The target was a peptidase MA-like domain-containing protein from Thermotogaceae. Its site centred on an exposed β-strand edge, flanked by helices with hydrophobic patches and by several acidic side chains. Every structure and every effect on binding described here was computed, not measured.

Target sequence: MVSGFLRTRLEELVRICDLLGVEPNFDVLIVECETLSEFYQLTGRAYVIGAVYSKGIIVSQPFEVLRSKGVLEDVLLHELLHHIVSLNFDLPDRMQEGLILYLTGAKPQKLSGRHKEYLLWFMREVSYEEIPLVVDRYRRRSDIESR

Starting minibinder, 65 residues: MKIEFSPEEEKLYDPLRELIKEKGADVHGRVIFLKIRLEYDEEEDEFKLVVEIEEYGLTTEEILN

A model of the two together, with the target as the first chain:
Amino acid sequence: MVSGFLRTRLEELVRICDLLGVEPNFDVLIVECETLSEFYQLTGRAYVIGAVYSKGIIVSQPFEVLRSKGVLEDVLLHELLHHIVSLNFDLPDRMQEGLILYLTGAKPQKLSGRHKEYLLWFMREVSYEEIPLVVDRYRRRSDIESR
Amino acid sequence: MKIEFSPEEEKLYDPLRELIKEKGADVHGRVIFLKIRLEYDEEEDEFKLVVEIEEYGLTTEEILN
Repeated sequence: MVSGFLRTRLEELVRICDLLGVEPNFDVLIVECETLSEFYQLTGRAYVIGAVYSKGIIVSQPFEVLRSKGVLEDVLLHELLHHIVSLNFDLPDRMQEGLILYLTGAKPQKLSGRHKEYLLWFMREVSYEEIPLVVDRYRRRSDIESR
Repeated sequence: MKIEFSPEEEKLYDPLRELIKEKGADVHGRVIFLKIRLEYDEEEDEFKLVVEIEEYGLTTEEILN
């Protein structure tokens, strides 16, 4: 259940939003696919990928599948952070992925492919203390109504 | 019978409609609308996170129309 997920991760979400200088105010759609085949049809992604985010939508494997793998909460948090970051910043793709992996405590040695590359790049280029200043360069310009 | 969405909800569904059309996919799962707001609680003199969840078992036809 999504509400159970948020109960266990609310403090982490709030801490990350505070670090990034954003309020945790958002609306998002989560599409829980009925089957892995439906997930593949919608996303084109290998089944090692539990969910994807694009343009305000999270498309997820069936929650029971992700729960049986023990990754449901981590997968949903990662995609919610993509949404929050996308709403407030126009980060380069490499930086956005690396930032989220870094902030959620991903380990480079447990990653492969582009995720490992982006996390290692981020760790070389940005210290934790620099994060607020670095992301602020990409903060979406808003008028008074946008907040 | 069709589900009526607010204008704000309709905007969130537009990217889903585009994805369904692009992939030629049928959606048979659940669509979950998640709203999160930081609100000031005057009684406790603190901010709290308010979470609202609406779940819909929508078909492709209902989403596209």

The binder's first strand paired with the target's strand from Phe26 to Glu32. Its helix covered target Leu29, Val31, Leu42 and Ile57, while its second strand met the target's N-terminal helix. Each candidate was made from the template, meaning the best design so far. Below, residues belong to the binder unless assigned to the target.

## Candidate 1

The edits were glycine in place of Leu16, which touched target Val31 and Ile57, and methionine in place of Val27, which touched target Leu42. Computed binding went down. Met27 reached target Glu38, but Gly16 held no lasting contact. Glycine probably left a hydrophobic gap and loosened the helix.

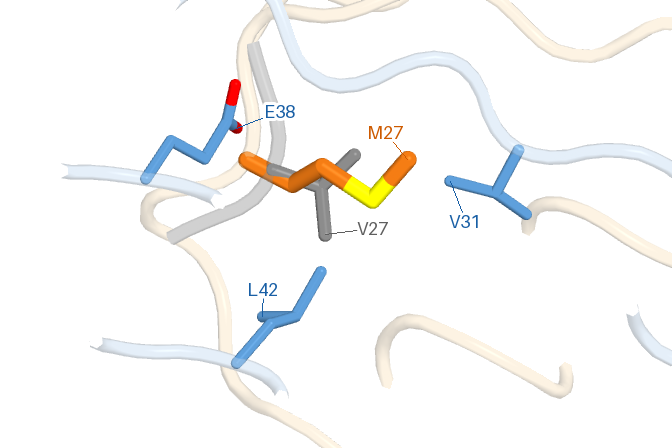
Methionine in place of Val27 near target Val31, Glu38 and Leu42, with the old side chain gray, the new one orange and target residues blue. Each close-up shows one of several predicted models, with close polar atoms joined by dashes; only those that persist from model to model count as bonds in the text.

## Candidate 2

Histidine went in place of Leu12, which lay against target Asp27 and Leu29, and methionine in place of Arg37, which engaged target Asn25, Phe26 and Asp27. The pair was predicted to be harmless but was not kept. Arginine's salt bridge to target Asp27 vanished, while His12 hydrogen-bonded to that residue and Glu22 paired with target Lys55, possibly compensating.

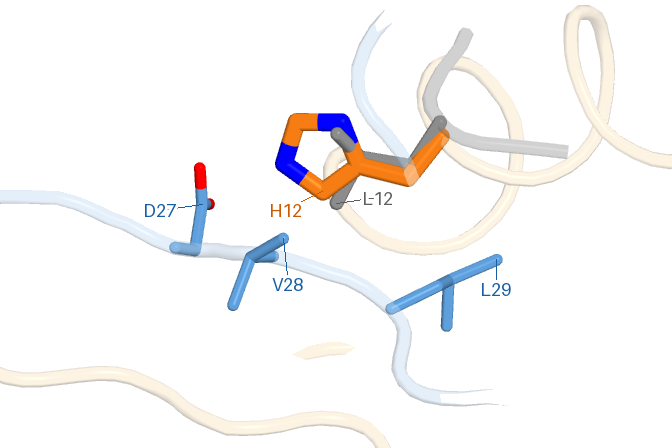
Histidine in place of Leu12, beside target Asp27, Val28 and Leu29.

## Candidate 3

Tyrosine in place of Leu12 altered the same contact with target Asp27 and Leu29. Computed binding hardly moved, and the template stayed. Tyr12 hydrogen-bonded to target Asp27 but left the neighbouring leucine, perhaps an even trade of nonpolar for polar contact.

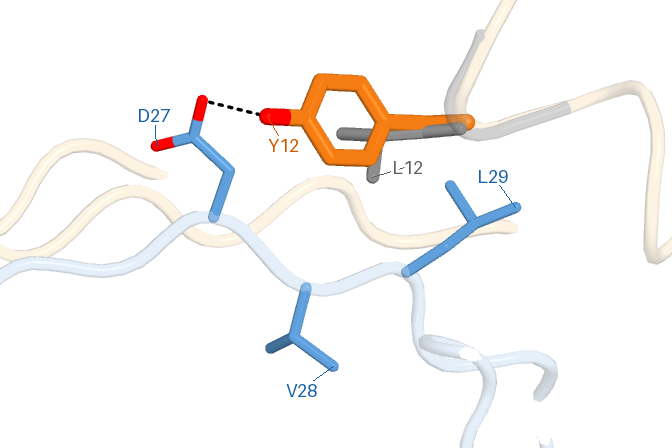
Tyrosine in place of Leu12, beside target Asp27, Val28 and Leu29.

## Candidate 4

This candidate had methionine in place of Lys23, which rested on target Leu42, and histidine in place of Leu34, which nestled against target Leu6 and Val28. It was inferior by the score. The binder sat differently: His34 paired with the backbone of target Ile30 and Glu32 instead of target Val28, and Met23 had no stable partner. A polar ring may have suited leucine's hydrophobic slot poorly.

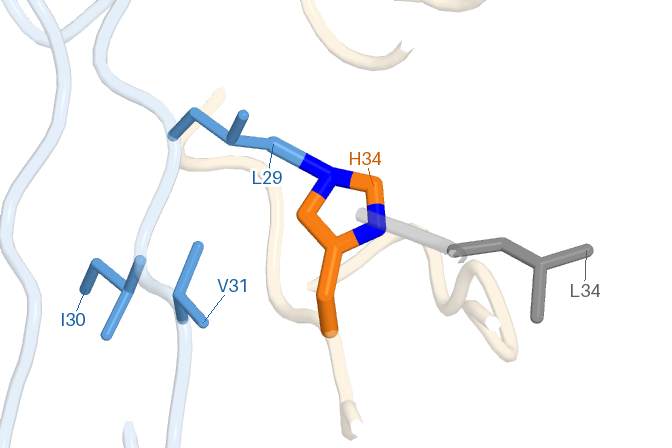
Histidine in place of Leu34 near target Leu29, Ile30 and Val31, with the old binder overlaid on the new pose.

## Candidate 5

Asparagine came in place of His28, whose backbone hydrogen-bonded to target Glu38, and alanine in place of Val31, which only grazed target Leu29 and Ile30. Computed binding went up, and this became the template. Asn28 added a backbone pairing with target Glu34 and a side-chain hydrogen bond to target Glu38, while Ala31 stayed marginal. Longer strand pairing was a plausible cause, though neither edit was tested alone.

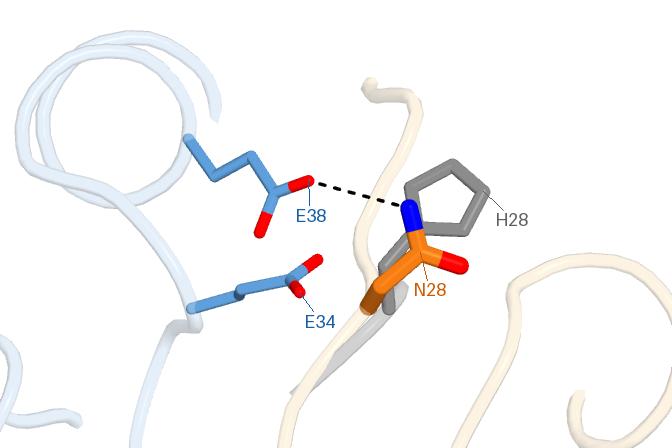
Asparagine in place of His28, with target Glu34 and Glu38.

## Candidate 6

Proline was put in place of Ala25, which touched target Gln41 and Leu42, and arginine in place of Lys35, which touched target Asp27. Together they were predicted to be harmful. Both kept their partners, but the backbone of Asp26 lost its hydrogen bond to target Gln41, possibly because proline constrained the loop.

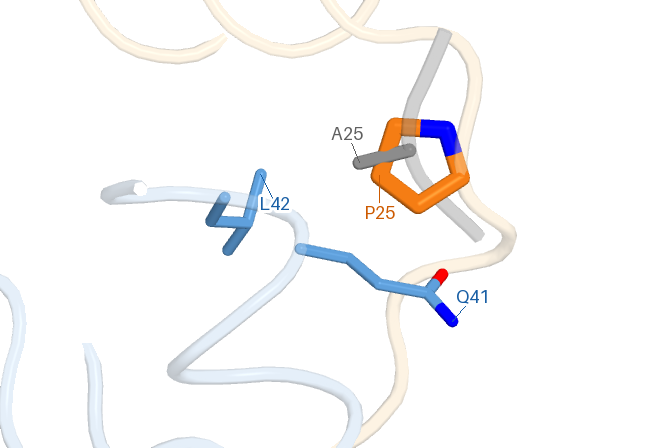
Proline in place of Ala25, with target Gln41 and Leu42.

## Candidate 7

The sole edit was aspartate in place of Leu12, which now lay against target Asp27 and Val28. The candidate was superior by the score and became the template. Asp12 only brushed target Leu29, Tyr13 lost contact with that residue, and Val27 reached target Glu38. These contacts did not explain the gain.

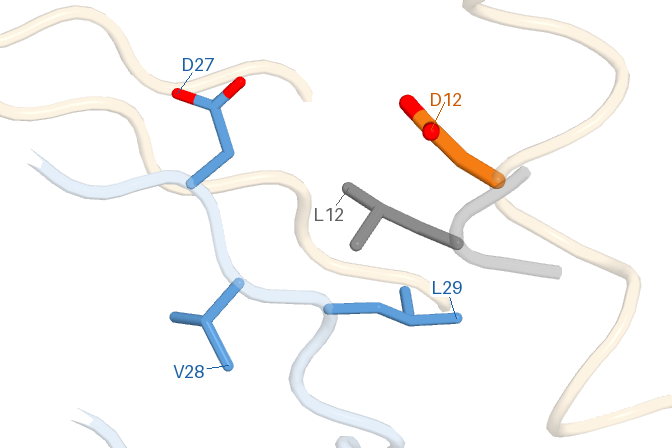
Aspartate in place of Leu12, near target Asp27, Val28 and Leu29.

## Candidate 8

The helix received phenylalanine in place of Leu19 and arginine in place of both Glu22 and Lys23. Leu19 had touched target Leu42 and Lys55, Glu22 had salt-bridged that lysine, and Lys23 had touched that leucine. Computed binding went down sharply. Phe19 reached target Val59 and Arg23 hydrogen-bonded to the target backbone, but the salt bridge disappeared. Charge reversal near target Lys55, or crowding by the ring, could have been responsible.

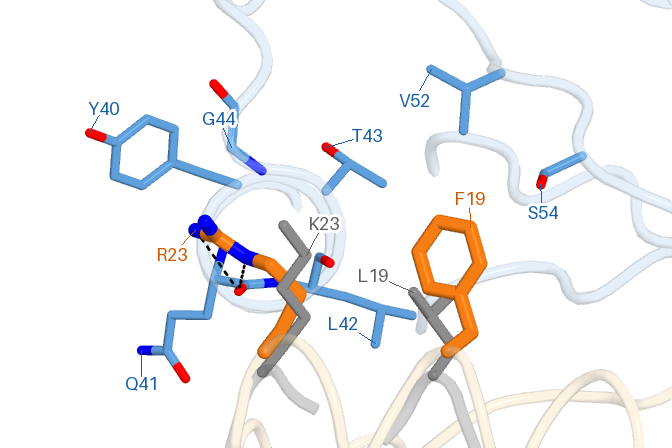
Phenylalanine in place of Leu19 and arginine in place of Lys23, near target Tyr40 through Gly44.

## Candidate 9

Tyrosine went in place of Gly29 and phenylalanine in place of Ala31, both of which had merely skimmed the target's strand. The result was far inferior by the score. Both rings met target Val31 and nearby residues, but Leu16 lost target Ile57, and Ala25 lost target Gln41 and Leu42. The added bulk probably wedged the helix and loop away.

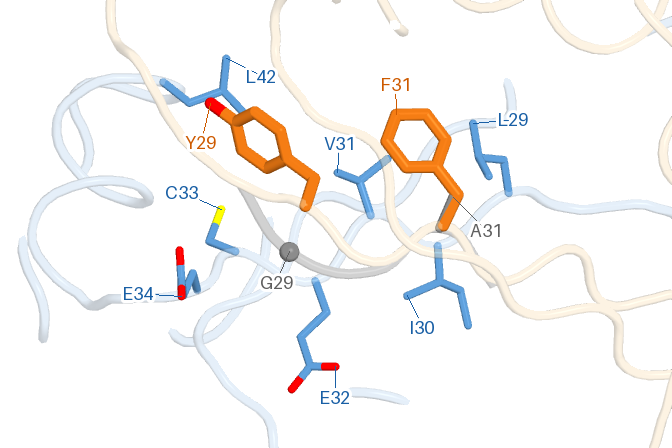
Tyrosine in place of Gly29 and phenylalanine in place of Ala31, with target Leu29 through Glu34 and Leu42.

## Candidate 10

This candidate combined leucine in place of Asp12, valine in place of Gly29 and aspartate in place of Glu43. The first two old residues had grazed the target's strand, and Glu43 had no stable contact. It was about level by the score and was not kept. Leu12 met target Asp27 and Val28, and Val29 met target Val31, gains perhaps offset by losses at Ala25 and Asn28.

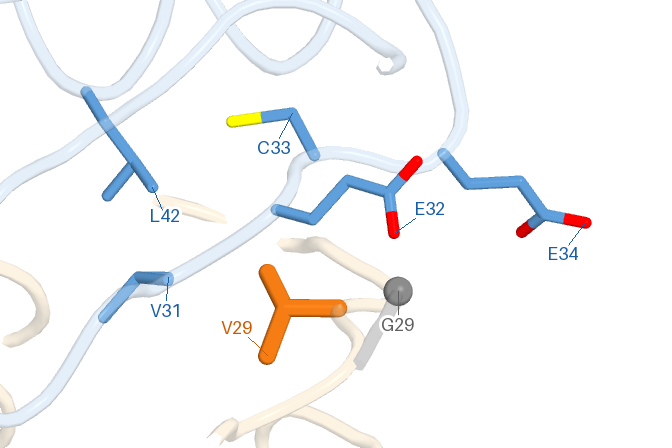
Valine in place of Gly29, near target Val31, Cys33 and Leu42.

## Candidate 11

Arginine in place of Lys23, which touched target Leu42, came with valine in place of Gly29 and threonine in place of Gly57, glycines with little or no target contact. The set was predicted to be helpful and was carried forward. Arg23 added hydrogen bonds to the backbone of target Tyr40 and Gln41, Val29 covered target Val31, and Thr57 stayed off the interface. Polar anchoring and modest hydrophobic filling may both have contributed.

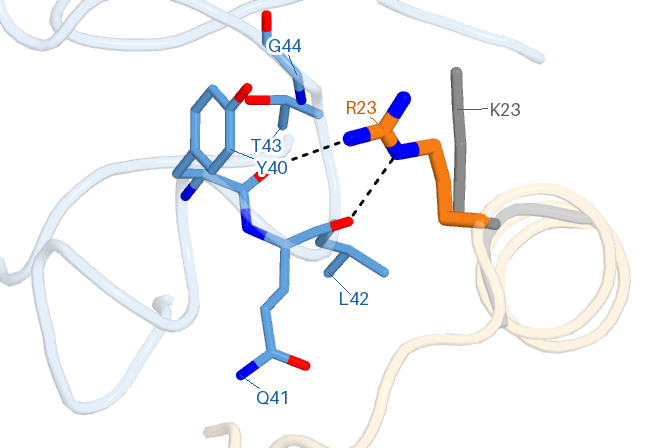
Arginine in place of Lys23, with target Tyr40, Gln41 and Leu42.

## Candidate 12

Glutamine went in place of Glu22, the salt-bridge partner of target Lys55, and serine in place of Phe33, which covered target Leu29. Computed binding went down steeply. Gln22 held no contact, and Ser33 scarcely reached the target. Uncovering the target's leucine seemed a likely cost, although the lost charge pair could also have mattered.

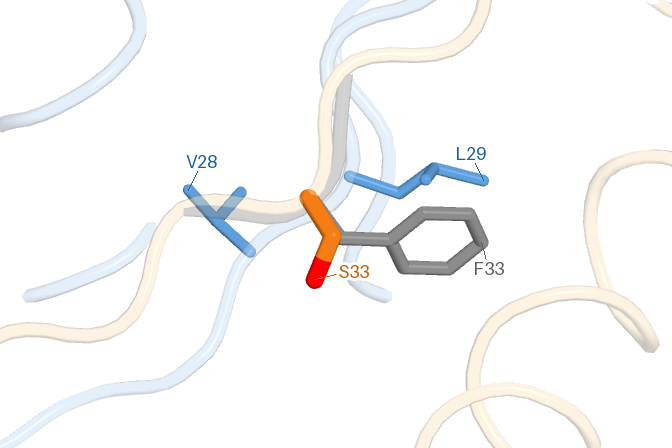
Serine in place of Phe33, beside target Val28 and Leu29.

## Candidate 13

The edits were tyrosine in place of Val27, which touched target Glu38 and Gln41, and arginine in place of Ile32, which sat among target Val2, Ile30 and Phe63. They were predicted to be very harmful. Tyr27 added target Leu42 and Arg32 salt-bridged target Glu32, but the binder shifted and lost helix contacts. The hydrophobic pocket probably accommodated a charge poorly.

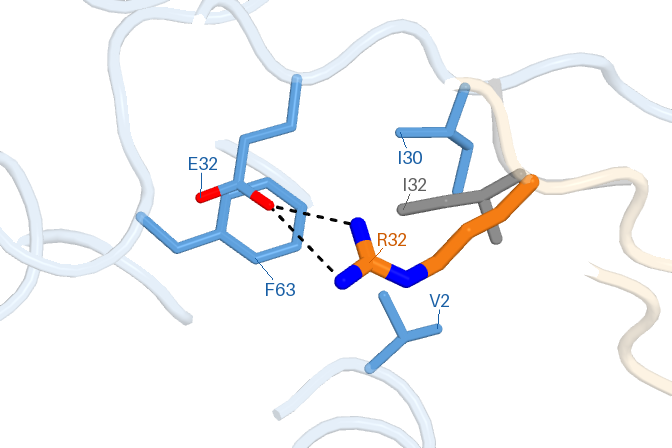
Arginine in place of Ile32, with target Val2, Ile30, Glu32 and Phe63.

## Candidate 14

Asparagine was placed at two sites: in place of Val27, against target Glu38 and Gln41, and in place of Arg37, which bonded to target Phe26 and Asp27. This candidate was far inferior by the score. Neither asparagine preserved those interactions, and the binder moved. Since Arg37 had been replaced without net cost in candidate 2, losing Val27, or loosening both ends of the strand together, may have mattered more.

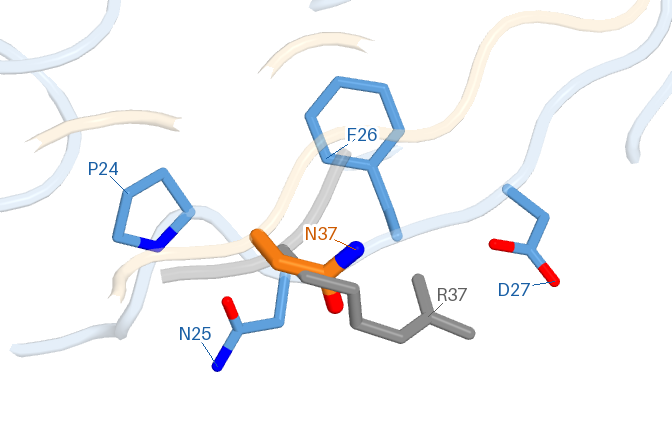
Asparagine in place of Arg37, near target Pro24 through Asp27.

## Candidate 15

Lysine was tried in place of Glu8, a helix residue without a lasting target contact. The edit was predicted to be harmless and was not retained. Lys8 found no partner either, which probably explained why the charge mattered little.

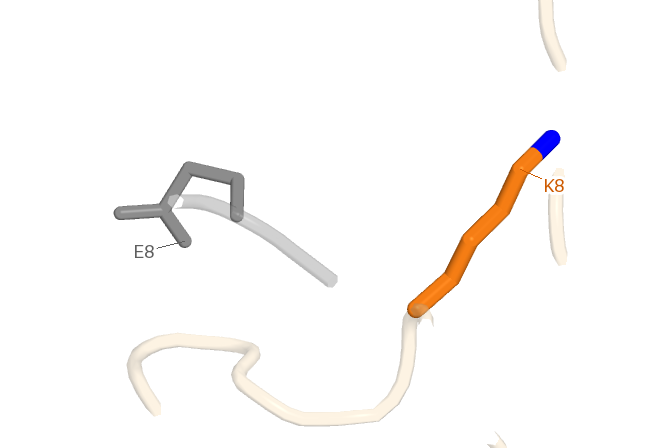
Lysine in place of Glu8, with the old binder overlaid on the new pose and no target residue near enough to draw.

## Candidate 16

Leucine went in place of both Asp12, which brushed target Leu29, and Tyr13, which by now had no stable contact. Computed binding went up, giving a new template. Leu12 lay against target Asp27 and Val28, while Leu13 grazed target Leu29 and Leu16 settled onto it. Glu22 lost its salt bridge. Leu12 had brought no evident advantage beside Tyr13, so the benefit may have depended on the neighbours repacking together.

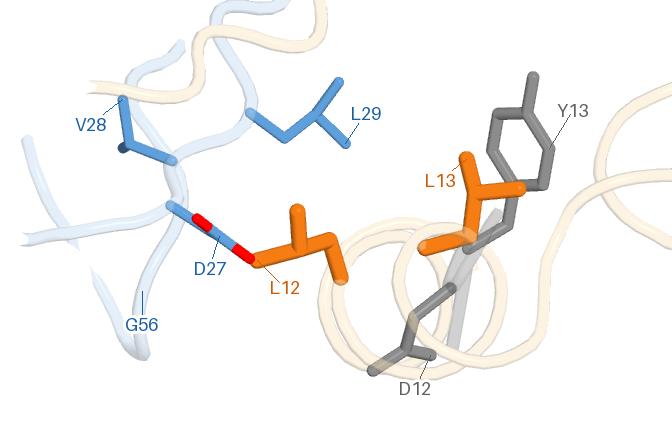
Leucine in place of Asp12 and Tyr13, near target Asp27, Val28, Leu29 and Gly56.

## Candidate 17

This candidate carried tyrosine in place of Val27, methionine in place of Leu34 and tyrosine in place of Ile36. Val27 had touched target Glu38, Gln41 and Leu42, Leu34 had met target Leu6 and Val28, and Ile36 had paired with target Phe26. It was inferior by the score. Side-chain contacts persisted, but Tyr36 lost that backbone pairing, and Arg23, Ala25 and Asp26 each lost an interaction. Larger residues may have strained the fit.

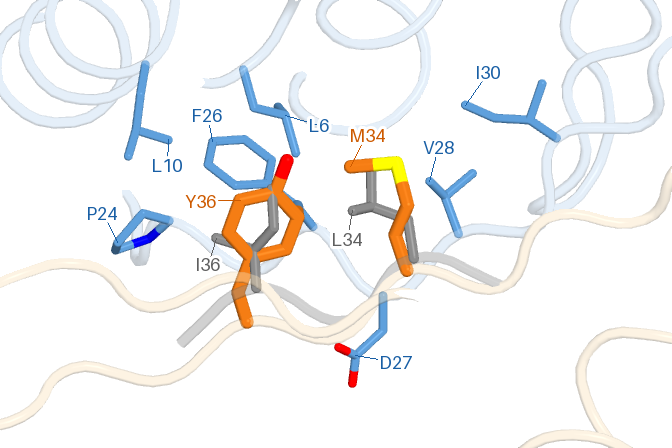
Methionine in place of Leu34 and tyrosine in place of Ile36, near target Leu6, Phe26 and Val28.

## Candidate 18

Arginine came in place of Glu8, now just reaching target Asp27, and isoleucine in place of Pro15, which rested on target Lys55 and Ile57. Computed binding was essentially unchanged, so the template stood. Ile15 kept the same partners, and Arg8 formed a salt bridge with target Asp27, perhaps too exposed to water to add much.

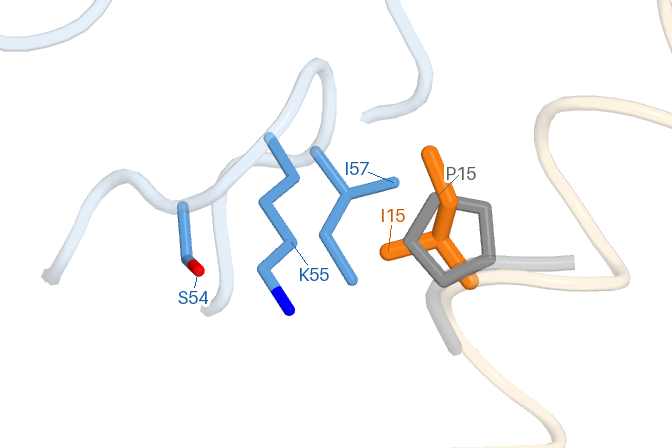
Isoleucine in place of Pro15, with target Ser54, Lys55 and Ile57.

## The resulting design

Candidate 16 was the best overall, far superior to the start by the score, and its interface was predicted with confidence. It differed from the start at Leu13, Arg23, Asn28, Val29, Ala31 and Thr57.

Final sequence: MKIEFSPEEEKLLDPLRELIKERGADVNVRAIFLKIRLEYDEEEDEFKLVVEIEEYTLTTEEILN

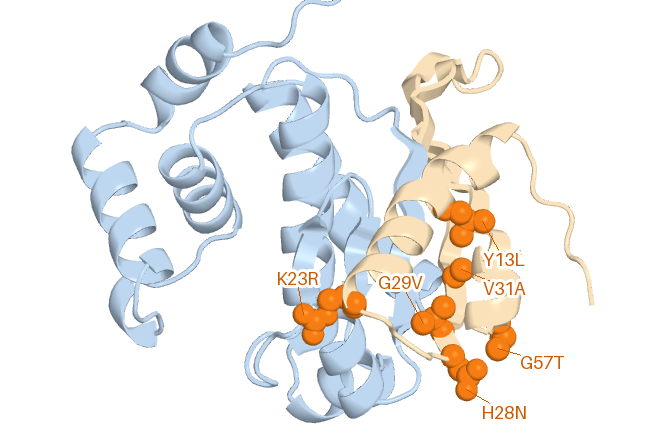
The final complex, with the target pale blue, the binder pale orange and side chains that differ from the start as orange spheres.

## What this target wanted

The predictions favored a binder strand paired along the target from Phe26 to Glu34, with hydrophobic side chains on both faces. Aliphatic Ile32, Leu34 and Ile36 faced target Val2, Leu6, Phe26 and Phe63, while Phe33 covered target Leu29. Polar residues matched the acidic spots: Asn28 met target Glu34, Arg30 met target Glu32, and Arg37 met target Asp27.

Around that strand, the favored designs put moderately sized nonpolar residues, Leu16, Leu19, Val27 and Val29, over target Val31, Leu42 and Ile57, with Arg23 reaching the target backbone. Binder positions 8, 12 and 15 tolerated variety.

Though the evidence came from combined edits, the predictions argued against polar or charged residues at binder positions 32 to 34, against stripping the side chain from position 16, and against aromatic bulk at 19, 27, 29, 31 and 36. New contacts tended not to pay when they displaced existing ones.